# Mutating a nanobody against an HTH gntR-type domain

The starting design was a nanobody that lay across helices and loops of an HTH gntR-type domain-containing protein, engaging it with all three complementarity-determining regions (CDRs). All structures and binding outcomes here were computed, and none was tested experimentally.

Target sequence: MSSAGQPGRSAMPIPMSSRQIADDLTARIRSSEYPPGSKLPSLRELADLYSVSVSTIQRALELTRDRGLTVGRAGAGVYVAEA

Starting nanobody: QVQLQESGGGLVQAGGSLRLSCAASGSISRILAWGWYRQAPGKQRELVAHSISEEYTQYADSVKGRFTISRDNAKNTVYLQMNSLKPEDTAVYYCNAKVLGPSGTVGEYWGQGTQVTVSS

Predicted starting complex, target first:
Amino acid sequence: MSSAGQPGRSAMPIPMSSRQIADDLTARIRSSEYPPGSKLPSLRELADLYSVSVSTIQRALELTRDRGLTVGRAGAGVYVAEA
Amino acid sequence: QVQLQESGGGLVQAGGSLRLSCAASGSISRILAWGWYRQAPGKQRELVAHSISEEYTQYADSVKGRFTISRDNAKNTVYLQMNSLKPEDTAVYYCNAKVLGPSGTVGEYWGQGTQVTVSS
């Protein structure tokens, strides 16, 4: 018997802002949860993880890019900088 | 290839407490987020608590101040401490996890559920 994959769409009190998501991703990168040079989850996967729109994730990734933590690779996704 | 197993459900008197546990096993690189959901008879499944990271925890309004989600990363286990239980908390409680796989993709997994029954 497989588990019922029933997503909770019930009200979450306050969704995370793009800044809060960028700060959380920053912490995960600095702790090596996402190692240097690794590919981040896709925009859709990140949107599902944080329960926000794809556009909110795009704005968060602009912040992580501006922090020098991530780079985009055309057609391949977003990667953690090699630093 | 990830399995979630809930435990700790049961019958309890109103005003009482229970602690639910959910252990993840299998091929796990990282657990990115944990959630607890519940479904009462005749109702849709609803979010109870969601822990995206140690700093970002969200609760349904109906359980704020009474329920606490916590995690033990070393054991790949999440907990739900449920205090001041009410008959309306009666439901099947499901554990949920978002898990980073080896290829960098995220999978979502659900437990089988554990029954919580709160008698008046």

Residues are numbered sequentially along each chain, without an antibody scheme. In CDR1, Arg30 and Leu32 rested against target Glu33. In CDR2, His50 met target Met12, Ile52 met Tyr50, Tyr56 covered Met16, Gln20 and Asp24, and Gln58 hydrogen-bonded to the Ile14 backbone. In CDR3, Lys98 reached target Asp48 and Leu49, Leu100 lay on Tyr34, and Val106 sat against Pro41 and Glu45. Each round was compared with the baseline, the best design up to that point.

## 1. H50S+Q58N+T105I

The H50S+Q58N+T105I change seemed to hurt predicted binding. Binder His50 had packed against target Met12, Gln58 had bonded to the Ile14 backbone, and Thr105 had grazed Glu45. The variant could not be placed reliably. Shortening two contacting side chains may have loosened CDR2, but no mutation was isolated.

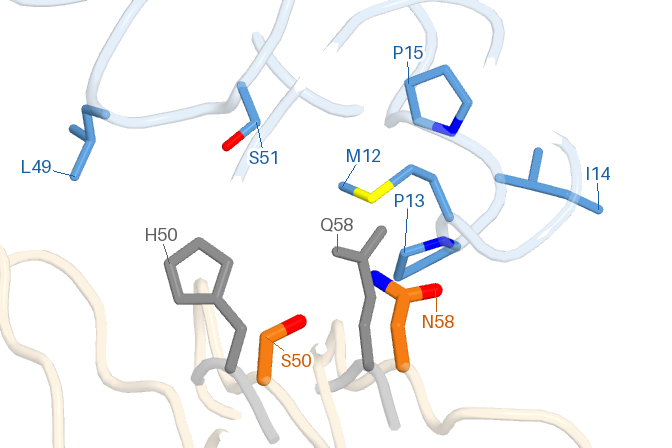
Q58N and H50S near target Met12, Pro13 and Ile14, with old side chains gray, new ones orange and target residues blue. Here and below, any dashes link polar atoms that lie close in one sampled model; the discussion ignores those that don't recur across predictions.

## 2. S29Y+T57I

The S29Y+T57I variant was predicted to bind better and became the baseline. Binder Ser29 had lacked a steady contact, whereas Tyr29 brushed target Ser32, Glu33 and Pro35. Position 57 had no consistent partner before or after, although neighboring Gln58 gained packing against target Pro13. Either mutation could have contributed.

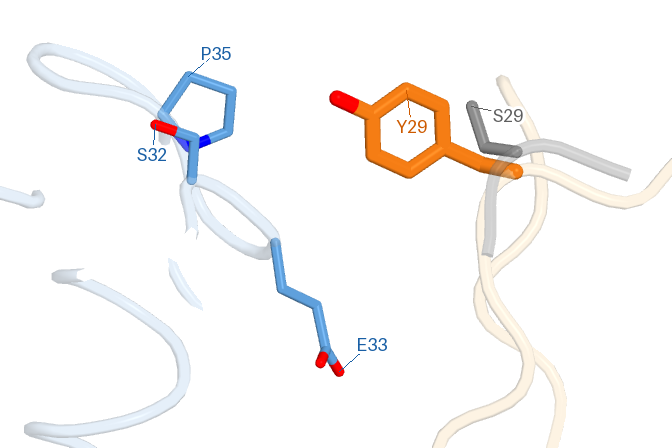
S29Y beside target Ser32, Glu33 and Pro35.

## 3. Q58M+T105N

Predicted affinity after Q58M+T105N was sharply reduced. Binder Gln58 had packed against target Pro13 and Ile14 and bonded to the Ile14 backbone, while Thr105 only skimmed Glu45. No dependable pose emerged. Methionine lacks glutamine's hydrogen-bonding amide, a plausible cause, though T105N could not be excluded.

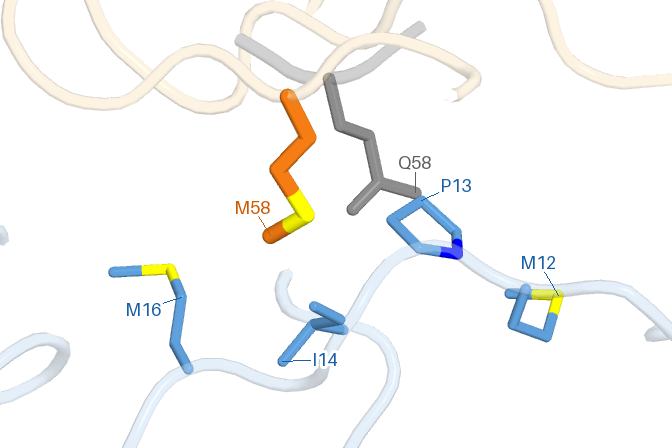
Q58M near target Met12, Pro13, Ile14 and Met16.

## 4. Y29D+Y56N+T105V

Given Y29D+Y56N+T105V, binding was expected to be greatly diminished. Binder Tyr56 had covered target Met16, Gln20 and Asp24 and bonded to the Gln20 backbone, whereas Tyr29 and Thr105 made only glancing contacts. The variant's placement was uncertain. Losing the Tyr56 ring may have mattered, as may introducing a negative charge near target Glu33.

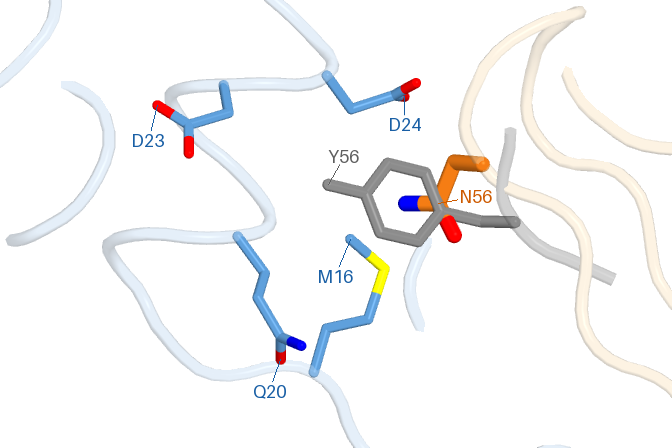
Y56N near target Met16, Gln20, Asp23 and Asp24.

## 5. L32G+Y56W+V106I

With L32G+Y56W+V106I in place, the modelled binder fell far short of the baseline. Binder Leu32 had packed against target Glu33 and Leu49, Tyr56 against Met16, Gln20 and Asp24, and Val106 against Pro41 and Glu45. The new contacts could not be established. Glycine removed a hydrophobic side chain and tryptophan added bulk, and either might have disturbed the fit.

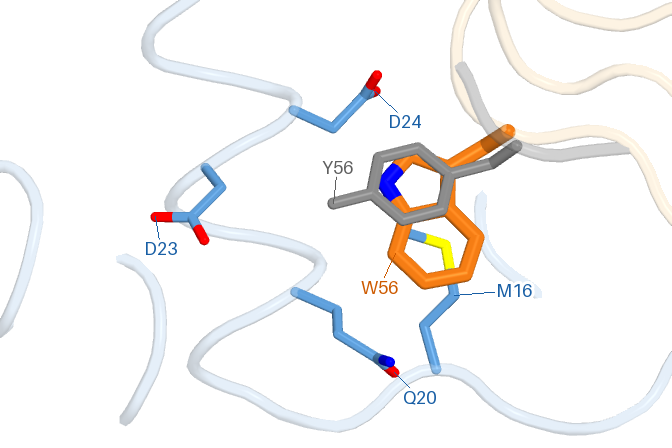
Y56W near target Met16, Gln20, Asp23 and Asp24.

## 6. Y56I+T105M

The Y56I+T105M change appeared to weaken predicted binding severely. No reliable complex was obtained. Branched isoleucine may have been a poor substitute for the flat ring of binder Tyr56 over target Met16, Gln20 and Asp24, although the longer Met105, replacing a light contact with target Glu45, could also have interfered.

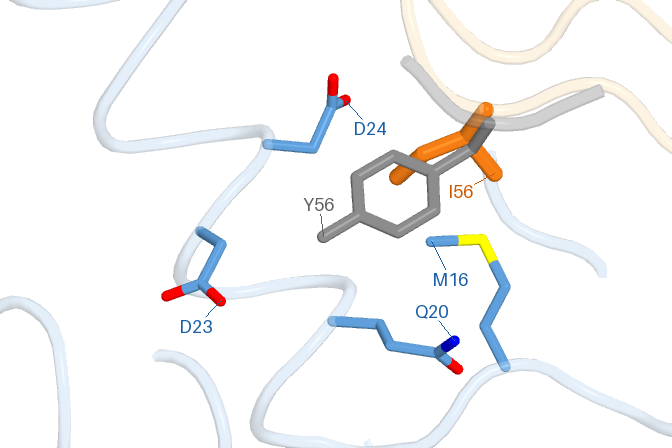
Y56I near target Met16, Gln20, Asp23 and Asp24.

## 7. Y29W

The Y29W variant was predicted to bind much worse. Binder Tyr29 had only brushed target Ser32, Glu33 and Pro35, yet this single mutation left the pose unresolved. Such light contacts did not explain so large a loss, though the bigger indole may have fitted poorly beside the loop.

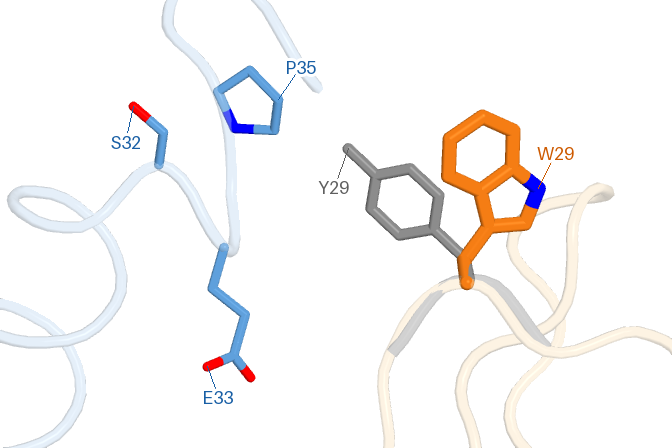
Y29W laid onto the earlier design's pose, beside target Ser32, Glu33 and Pro35.

## 8. G104A

Computed affinity after G104A was reduced. Binder Gly104 had scarcely reached target Glu45, and the alanine variant had no trustworthy placement. Glycine permits backbone angles that alanine disfavors, so the cost may have come from the shape of CDR3.

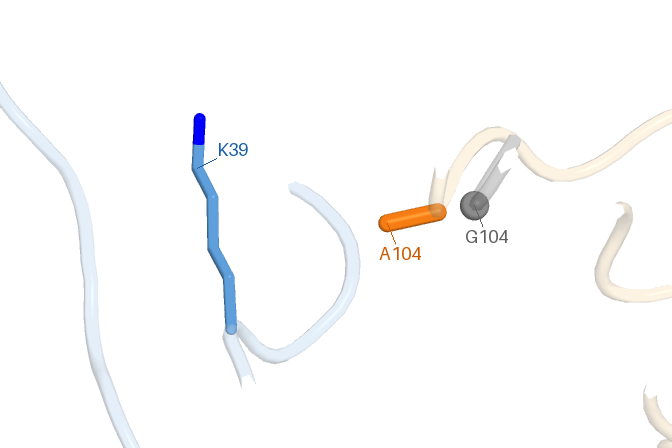
G104A near target Lys39.

## 9. R30S

Given R30S, binding was expected to be greatly improved, and the mutation was carried forward. Binder Arg30 had bonded to the target Ser32 backbone and leaned on Glu33. Ser30 kept that packing and hydrogen-bonded directly to Glu33, suggesting that a short hydroxyl suited this site better than a long, positively charged side chain.

Elsewhere, binder Tyr29 gained a bond to the target Glu33 backbone, and Ile52 reached target Leu49. Binder Leu32 lost its packing against Glu33, while Ser53 and Tyr56 lost their respective bonds to target Asp24 and Gln20.

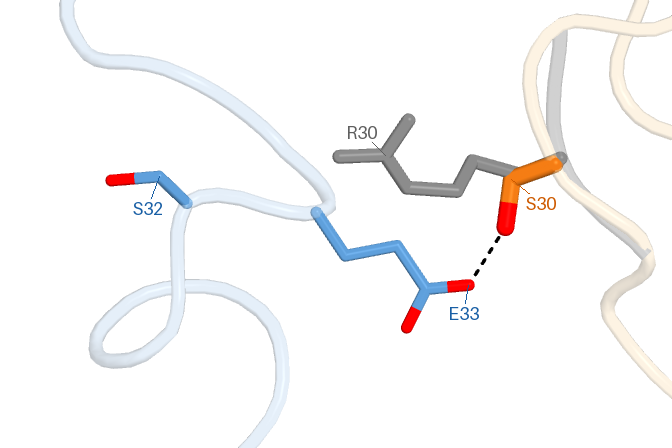
R30S beside target Ser32 and Glu33.

## 10. Y29H+V106N

With Y29H+V106N in place, the binder was predicted to underperform the baseline by a wide margin. Binder His29 retained the bond to the target Glu33 backbone but packed against Glu33 instead of Pro35. Asn106 touched target Leu49, giving up valine's packing against Pro41 and Glu45 and its backbone bond to Glu45. New contacts from binder Leu32 and Lys98 to target Tyr50 and Ser51 did not compensate. The lost nonpolar packing at 106 seemed the likelier cause, but was not tested alone.

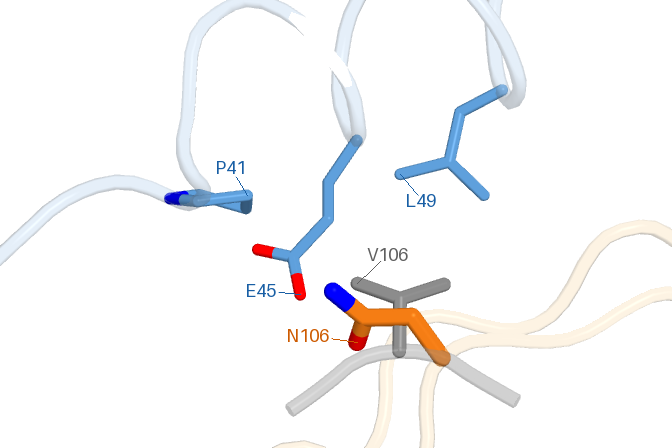
V106N near target Pro41, Glu45 and Leu49.

## 11. H50S+Y56V

The H50S+Y56V change seemed to do considerable harm to modelled binding. Binder Ser50 lost the contact that histidine by then made with target Pro13, and Val56 kept Met16 but no longer reached Gln20 or Asp24. The pose shifted, and binder Tyr29 and Ser30 lost interactions with target Glu33. The two smaller side chains probably left CDR2 with too little support.

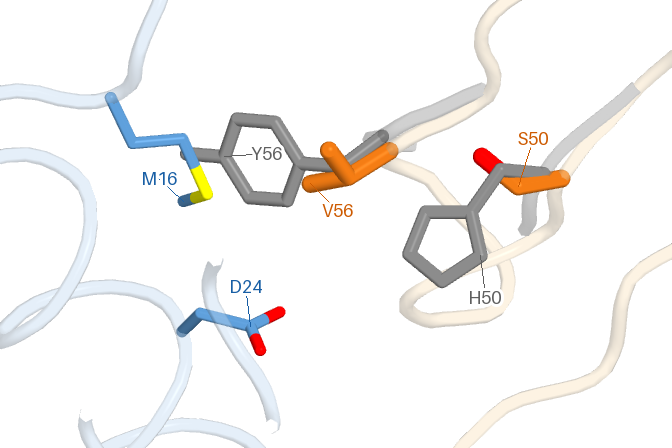
Y56V and H50S near target Met16 and Asp24, with the old binder laid onto the new pose.

## 12. V106I

The V106I variant was predicted to bind about as well as the baseline and was not adopted. Binder Ile106 preserved the packing against target Pro41 and Glu45 and the backbone bond to Glu45. It also reached Leu49, so the site appeared to accommodate an extra carbon without rewarding it.

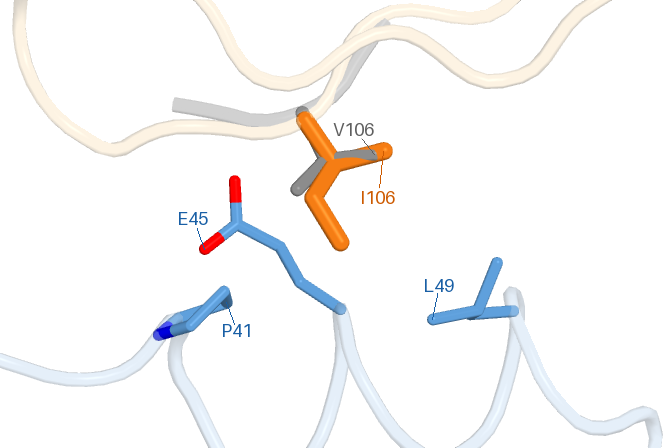
V106I near target Pro41, Glu45 and Leu49.

## 13. I52L+G101L+V106I

Predicted affinity after I52L+G101L+V106I was improved, and all three mutations entered the baseline. Binder Leu52 kept isoleucine's packing against target Met16, Leu49 and Tyr50 and its backbone bond to Arg28, and added Asp24. Ile106 again reached target Leu49, position 101 remained without a steady contact, and Tyr29 lost its bond to target Glu33. Because V106I alone had been neutral, a closer fit of Leu52 was a reasonable explanation, although an indirect effect of Leu101 remained possible.

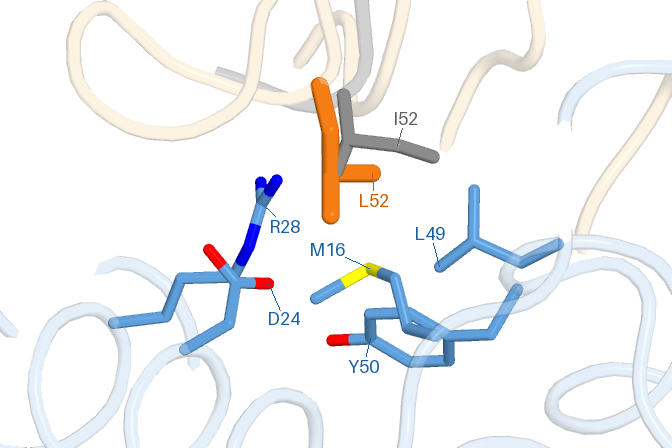
I52L among target Met16, Asp24, Arg28, Leu49 and Tyr50.

## 14. Y29G+Y56F+L100P

Given Y29G+Y56F+L100P, much weaker binding was expected. The binder lost the ring near target Pro35, the hydroxyl of the tyrosine over Gln20 and Asp24, and the leucine against Tyr34. Proline may also have distorted CDR3. With no convincing pose, these effects could not be separated.

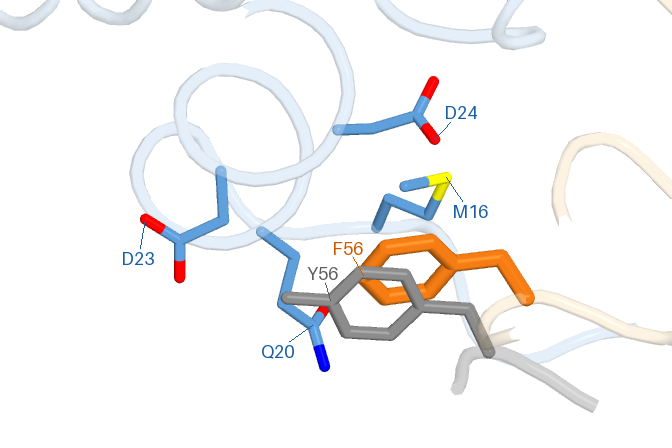
Y56F near target Met16, Gln20, Asp23 and Asp24.

## 15. S53T

With S53T in place, the modelled binder trailed the baseline. Binder Ser53 had grazed target Asp24, and Thr53 grazed Arg28 as well. Binder Leu47 gained contact with target Met12, but Leu52 lost its packing against Asp24, suggesting that the added methyl group disturbed its neighbor.

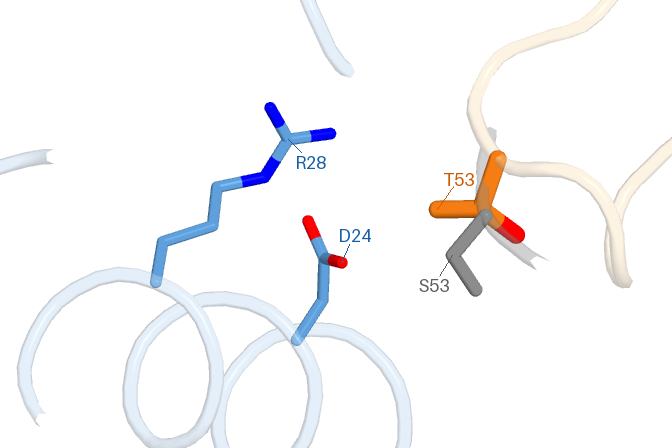
S53T beside target Asp24 and Arg28.

## 16. T105S

The T105S change seemed to do little to predicted binding, and the baseline was retained. Both threonine and serine made only marginal contact with target Glu45, so the methyl group probably contributed little.

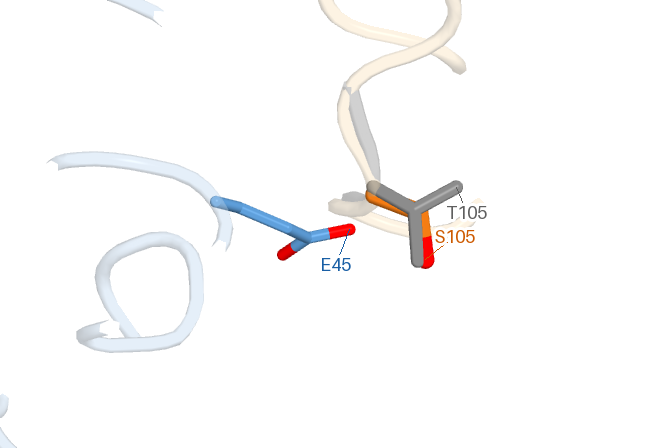
T105S beside target Glu45.

## The resulting design and the target's preferences

The best design came from round 13 and carried S29Y+R30S+I52L+T57I+G101L+V106I. Its interface was modelled with confidence, and its predicted binding was far better than that of the starting nanobody.

Final sequence: QVQLQESGGGLVQAGGSLRLSCAASGSIYSILAWGWYRQAPGKQRELVAHSLSEEYIQYADSVKGRFTISRDNAKNTVYLQMNSLKPEDTAVYYCNAKVLLPSGTIGEYWGQGTQVTVSS

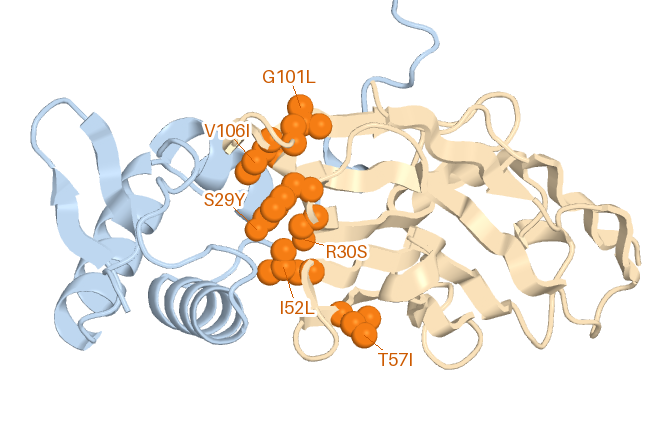
The whole final complex, with the target pale blue, the binder pale orange and side chains that differ from the start as orange spheres.

In CDR1, the predictions favored a small hydrogen-bonding serine at binder position 30, facing target Glu33, the only gain traced to a single mutation. They also favored aliphatic side chains at 32, 52 and 106 around target Leu49, with backbone bonds from 32 and 52 to Arg28 and from 106 to Glu45. Valine and isoleucine served about equally at 106.

The preferred CDR2 kept Tyr56 over target Met16, Gln20 and Asp24, His50 against Pro13, and the Gln58 amide at the Ile14 backbone. Binder Lys98 bonded to the target Asp48 backbone, Leu100 covered target Tyr34, and framework Tyr37 and Leu47 rested on target Ala11.

The predictions disfavored extra bulk at three lightly contacting binder positions: tryptophan at 29, threonine at 53 and alanine at 104. Every variant that replaced Leu32, His50, Tyr56, Gln58 or Leu100, or put asparagine at 106, also fared worse. Those mutations always came with others, so the evidence against each one was less direct.